User: The site on the NusA N-terminal domain-containing protein from an Actinomycetota bacterium mixes greasy helix faces with charged side chains. How can a 92-residue minibinder cover the first while accommodating the second?

Target: MKLGSDIKQAIESLALDKGVDVDSMYEALVSAFRSAYMRIPGAAEEARVTLDPDSGEITVYAQELDVDGNVIKEWEPDISDSDLEE

Starting binder: SEEYKEEYKELKEEFKEEFKELMEAAGIDDEELKEEAEEAFDELAEEAVEEDIDPDNLKAVFKIALAFMLMDLPKFVKLAMKELLKIIAKNQ

Here is the predicted structure of the unmutated complex.
Amino acid sequence: MKLGSDIKQAIESLALDKGVDVDSMYEALVSAFRSAYMRIPGAAEEARVTLDPDSGEITVYAQELDVDGNVIKEWEPDISDSDLEE
Amino acid sequence: SEEYKEEYKELKEEFKEEFKELMEAAGIDDEELKEEAEEAFDELAEEAVEEDIDPDNLKAVFKIALAFMLMDLPKFVKLAMKELLKIIAKNQ
């Protein structure tokens, strides 16, 4: 599928137009998706998000941390349209 | 501002049409998907009004939203793009 290349072009075009670092733009996107996940009722207390720049795939990893802040469990949560109703 | 409102209106209508064209090119005939995407562009324009987003930045966010909504849940993409607009607003 070529949508990943369209996503990459859109991100790189925005970074170029604004004179900002492409990596900073990717970081903002990842942060935005993480924030979106954290707003879903029932979301885990911690999460990390990855964006595959080649496929455009967003993956959310819900996390359980111990008292020292180490990740002890990680899973991909099930996100559905019904969970996203405001 | 009022001058931004007119630009936001033009942008959201442009991108609704572009998304429809992408659906047609992909062979997707899904009225619910189209309605969810249109609602997303409407809501993002409304968020841009609240955050006083530079129209060039809103256009860029719309390009990103367009690319993601065929691959991911439109409602999740919408929520993420609202968060992105808030991040952009803090840095304007």

Advisor: This one uses mainly its third and fourth helices. All structures and binding effects here come from computation, not measurement. Each mutant is compared with the parent sequence, the best binder so far.

User: Would ordering D56E+K75G+E83D give me a better binder?

Advisor: No, a far worse one is predicted. Glycine forfeits the binder's K75 salt bridge to target E85, while D83 still pairs with target R39 and E56 only grazes target D17. The three effects can't be separated.

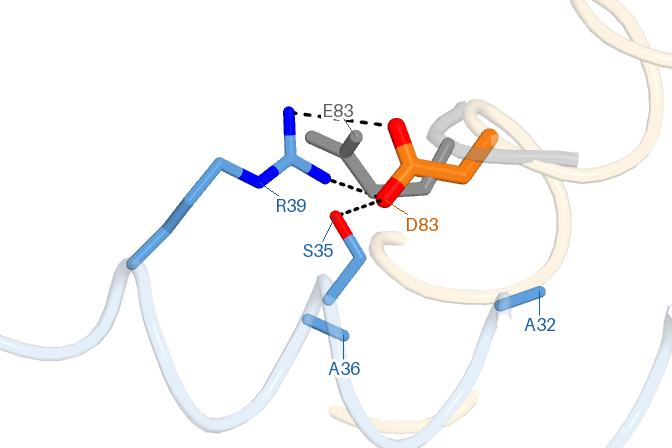
E83D near target A32, S35 and R39, with the old side chain gray, the new one orange and target residues blue. Only one of the repeated predictions is pictured each time, with dashes for its possible hydrogen bonds; the discussion ignores those that don't recur across predictions.

User: Does L73S+F76H bring about stronger binding?

Advisor: No, predicted binding weakens sharply. Binder F76 nestles among target F33, A36, Y37, I40, V60, I79 and L84; histidine keeps only F33 and L84. Serine loses most of L73's contacts too. Both probably leave greasy surface poorly covered.

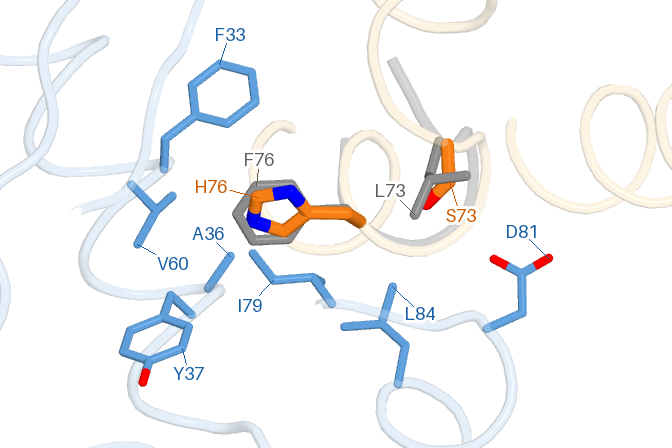
L73S+F76H with target F33, Y37, I79 and L84.

User: Would E83D alone hurt how the binder sticks?

Advisor: Yes, it's predicted to hurt. Aspartate keeps the salt bridge to target R39 and hydrogen-bonds to target S35, but binder K75 loses target E85. The shorter side chain may shift the helix.

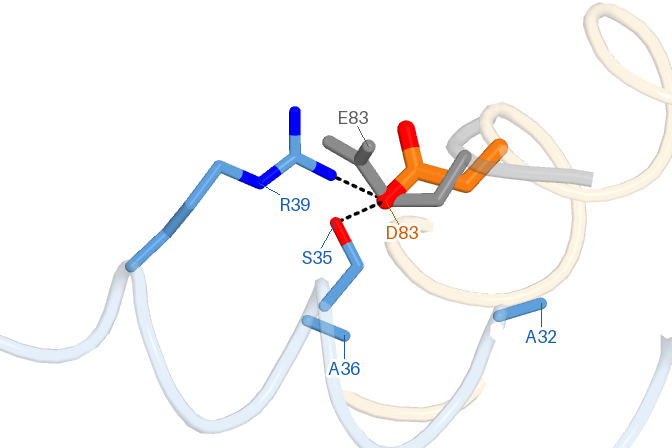
E83D beside target A32, S35 and R39.

User: Does L84F in the binder cost us anything?

Advisor: No, it gains predicted binding. Leucine reaches only target A28, whereas phenylalanine also meets L14, M25, L29 and A32, apparently filling a hydrophobic hollow. This becomes the parent sequence.

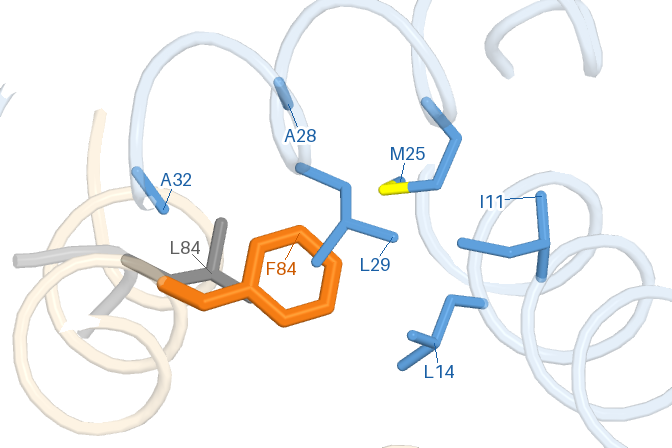
L84F among target L14, M25, A28, L29 and A32.

User: What does F84Q do to binding?

Advisor: It greatly weakens predicted binding. The mutant can't be placed reliably on the target, so its contacts are unknown. A polar amide presumably suits the ring's greasy surroundings badly.

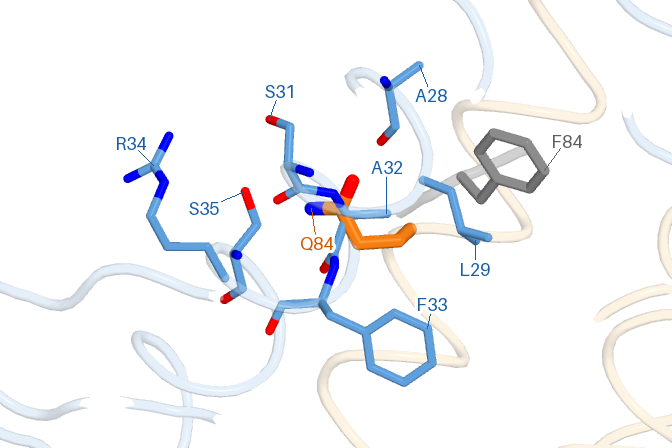
F84Q, overlaid on the parent's pose, near target A28, L29 and A32.

User: Which way does A60N+N91L shift affinity?

Advisor: Upward; predicted affinity rises. Binder position 60 touches target A10 and L14 either way, while leucine gives the previously unengaged position 91 contacts with target K18 and M25. That extra coverage may explain the gain, though neither mutation is isolated. Both join the parent sequence.

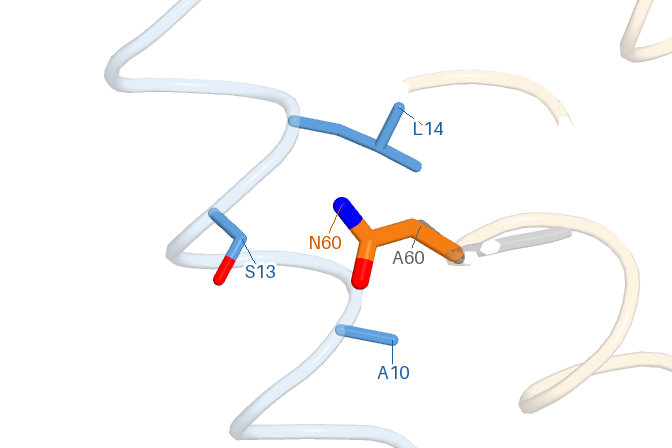
A60N beside target A10, S13 and L14.

User: Would I88Y+L91S give me a better binder?

Advisor: No, a worse one is expected. Tyrosine adds contact with target M25 and a hydrogen bond to target D17, but serine gives up M25 and only brushes target K18. The new contacts apparently don't compensate.

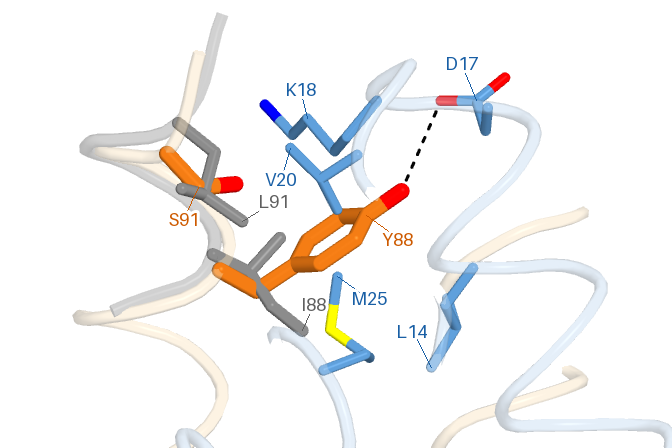
I88Y+L91S with target L14, D17, K18 and M25.

User: Does A67V strengthen binding?

Advisor: No, predicted binding matches the parent's. Valine lies against target L3 and I7 just as alanine does, so its extra bulk finds no new partner.

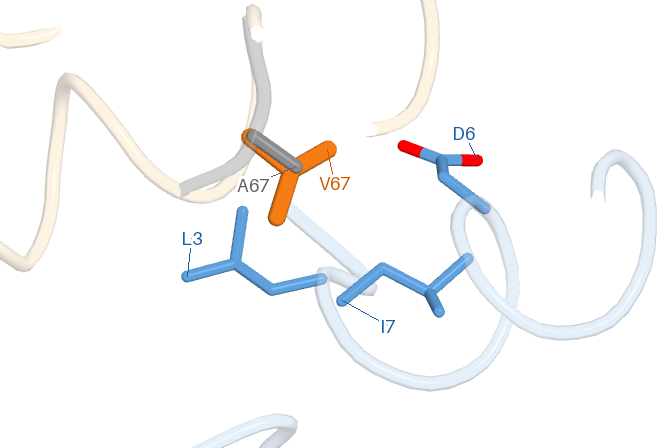
A67V beside target L3, D6 and I7.

User: Would L91F hurt?

Advisor: No, likely no real effect. The ring keeps target K18 and M25 and adds V20 and A28, but binder I88 lets go of target L14. Either hydrophobic residue seems adequate, and leucine stays.

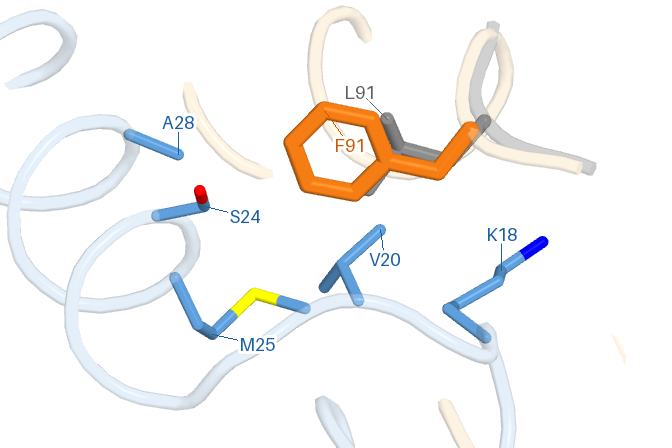
L91F near target K18, V20, M25 and A28.

User: Does K63R+F68L+D72M cost any binding?

Advisor: No, the prediction is a gain. Arginine adds a hydrogen bond to target Q9. Leucine retains target I7, F33 and I58, losing L29 and L51. Methionine rests against target F33 and I58, where aspartate hardly reaches I58. Trading a charge for a greasy chain plausibly suits that patch, but credit is shared, and all three enter the parent sequence.

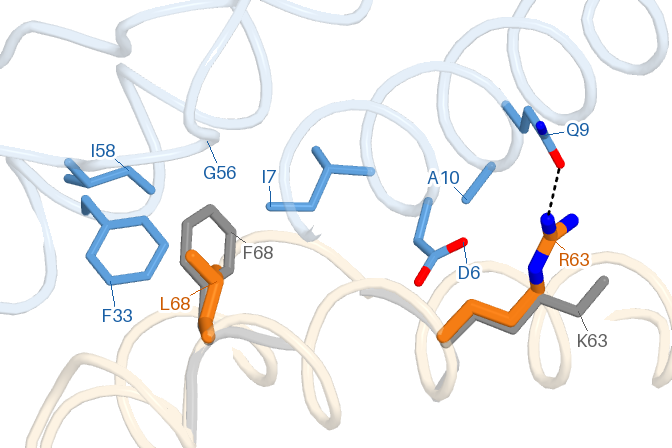
K63R+F68L with target I7, Q9, A10, F33 and I58.

User: What does F76L+F84I do?

Advisor: It weakens predicted binding severely. At binder position 76, leucine loses target Y37, I40, V60 and I79; at 84, isoleucine loses target L14 and M25. Both remain hydrophobic, suggesting that size and shape matter too.

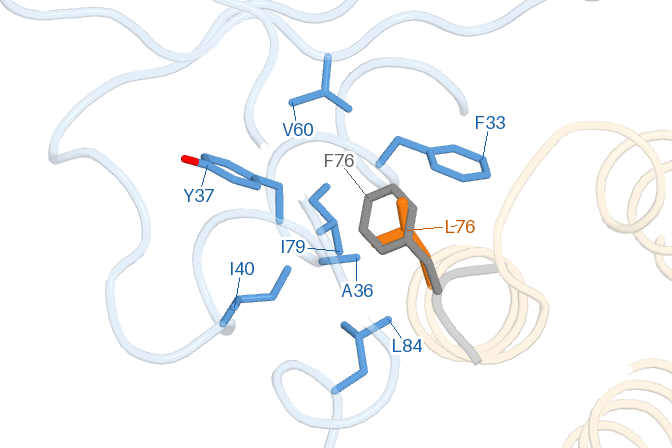
F76L among target F33, Y37, I40, V60 and I79.

User: Predict how E43D+I88V shifts affinity.

Advisor: Neither direction; it is likely unchanged. Aspartate withdraws a negative charge from near target E86. Valine loses target L14 but keeps the backbone hydrogen bond to target K18. The effects may be small or may cancel.

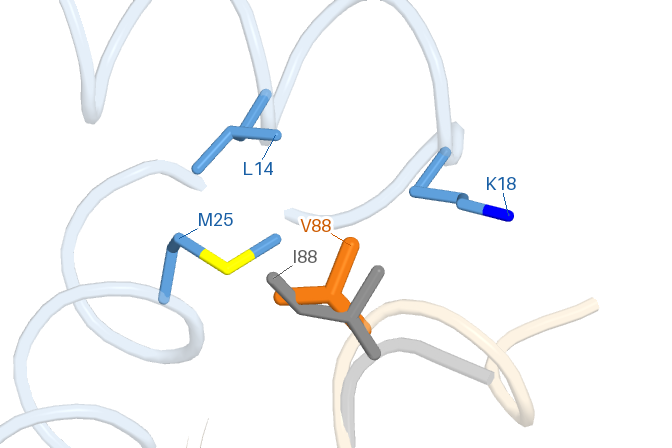
I88V near target L14, K18 and M25.

User: Would ordering E36H+A80L improve on the parent?

Advisor: No, it is predicted to be far worse. Histidine removes a like-charge pairing with target D81, and leucine adds target A32 to alanine's F33 contact. However, binder L68 loses target F33 and I58, so leucine may be wedging the surfaces apart.

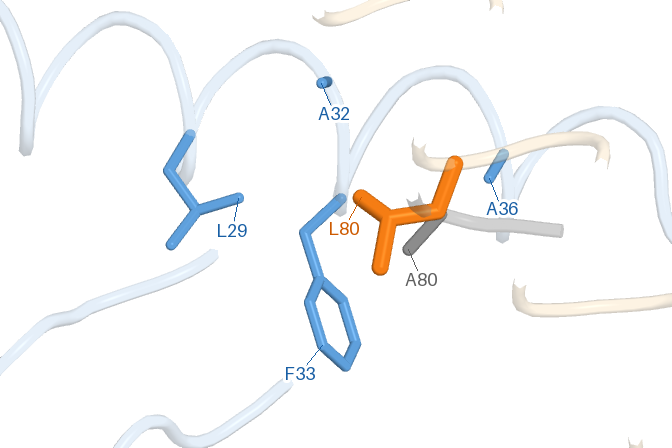
A80L beside target A32, F33 and A36.

User: Does N60Y+L70V+F76Y bring stronger binding?

Advisor: No, modelled binding stays level. Binder Y76 keeps all of phenylalanine's partners and hydrogen-bonds to the backbone of target F33, so this pocket seems to accept either ring. Y60 adds target S13, while V70 drops target M1.

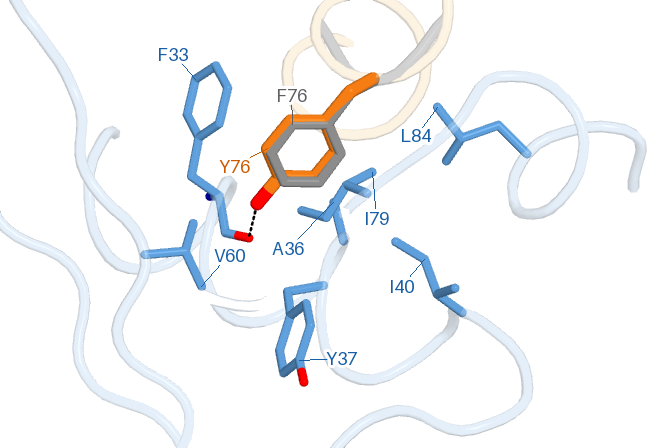
F76Y among target F33, Y37, I40, V60 and I79.

User: Would R63L+I64Y hurt?

Advisor: Yes, it's expected to. Leucine can't make arginine's hydrogen bond to target Q9. Tyrosine leaves isoleucine's partners, target A10, I11 and L29, for L3, I7 and G56, perhaps because it is too large for the original spot.

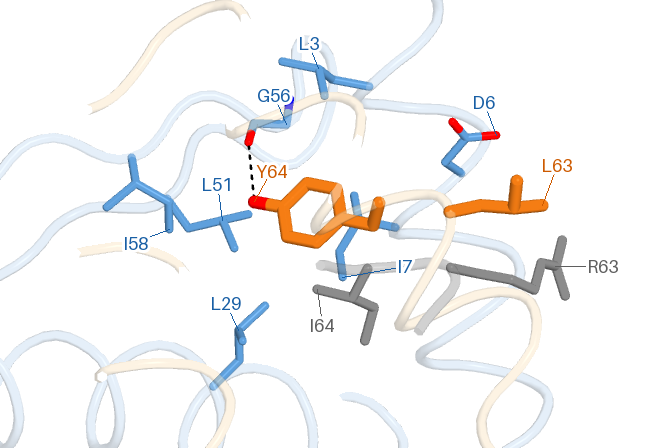
R63L+I64Y with target L3, I7, L29 and G56.

User: Does N57I+I64T cost us anything?

Advisor: No cost; predicted binding holds. Isoleucine trades the hydrogen bond to target D17 for nonpolar contact with D17 and K18. Threonine keeps only target L29, but binder F84 now reaches target I11, possibly compensating.

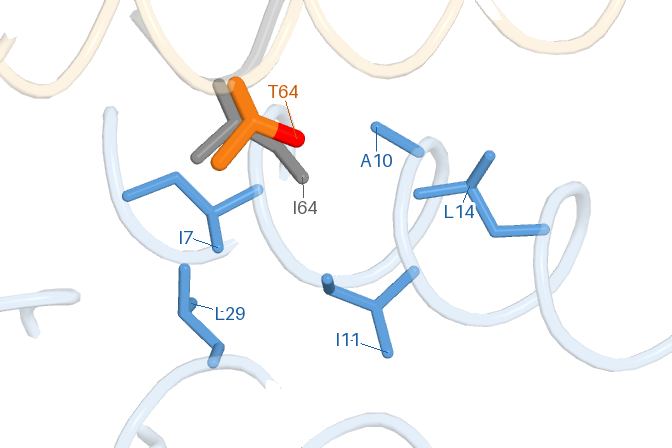
I64T near target A10, I11 and L29.

User: What does L68I+M72E+K78V do?

Advisor: It weakens binding in the model. Isoleucine loses target I7, glutamate loses target F33, and valine gives up the salt bridge to target E86. Any could contribute, and a charge beside target I58 looks unfavorable.

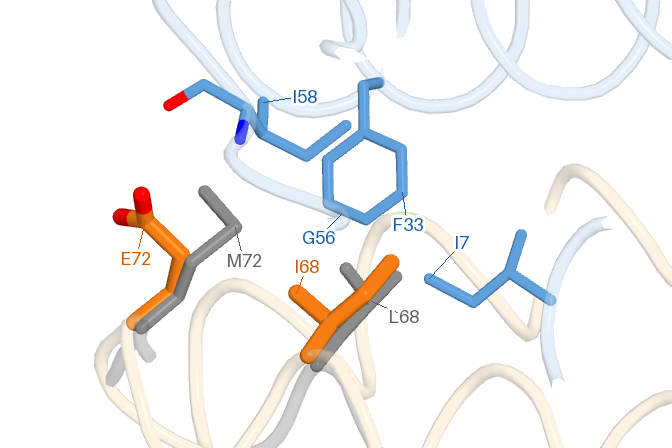
L68I+M72E with target I7, F33 and I58.

User: Which way does L22I+L68Y+L79F move affinity?

Advisor: Neither way, by prediction. Binder position 22 still touches target M1. Tyrosine keeps leucine's partners, adding target L29 and a hydrogen bond to the backbone of target G56, while F79 exchanges target A36 for L84 and E86. The contacts don't explain why these additions bring no gain.

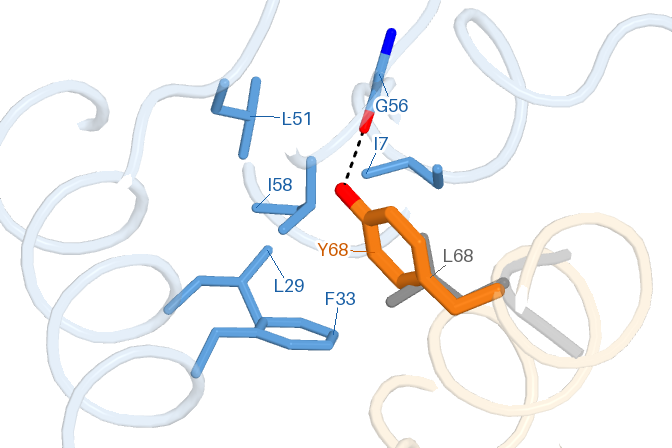
L68Y among target I7, L29, F33, G56 and I58.

User: Would N57D+R63K+A80G give me a better binder?

Advisor: No, an equivalent one is predicted. Aspartate gains a salt bridge to target K18 but sits near the like charge of target D17. Lysine loses the bond to target Q9, and glycine only skims target F33. Neither lost contact appears essential.

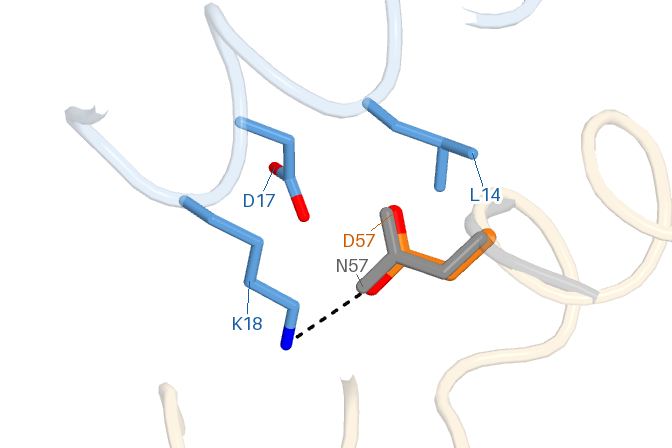
N57D beside target L14, D17 and K18.

User: Which design is best overall?

Advisor: The one carrying A60N+K63R+F68L+D72M+L84F+N91L, which has a confidently modelled interface and is predicted to bind far better than the start.

Final binder: SEEYKEEYKELKEEFKEEFKELMEAAGIDDEELKEEAEEAFDELAEEAVEEDIDPDNLKNVFRIALALMLMMLPKFVKLAMKEFLKIIAKLQ

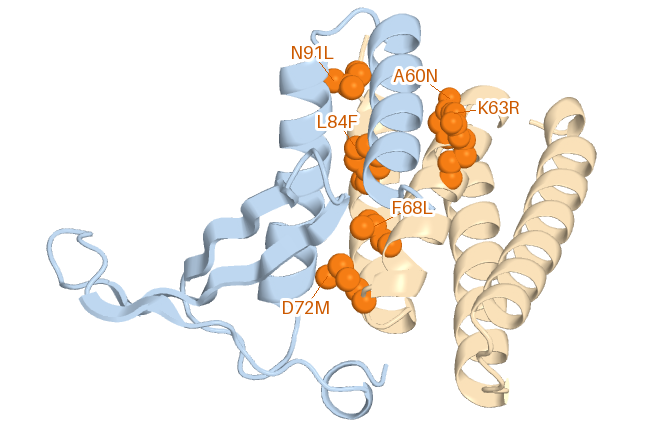
The final complex, with the target pale blue, the binder pale orange and side chains changed from the start as orange spheres.

User: What does this target want from a binder?

Advisor: The predictions favor two aromatic anchors: phenylalanine at binder position 84, against target L14, M25 and L29, and phenylalanine or tyrosine at 76, among target F33, Y37 and I40. Around them, they favor hydrophobic side chains at binder positions 68, 72 and 91, a small residue at 80, a compact one at 64, and glutamate at 83 facing target R39. Binder lysines 75 and 78 complement the target's acidic tail.

They disfavor shrinking the anchors or replacing them with glutamine or histidine, shortening E83, and probably adding bulk at 64 or 80. Only the preferences at 83 and 84 rest on single mutations; the others are inferred largely from combinations.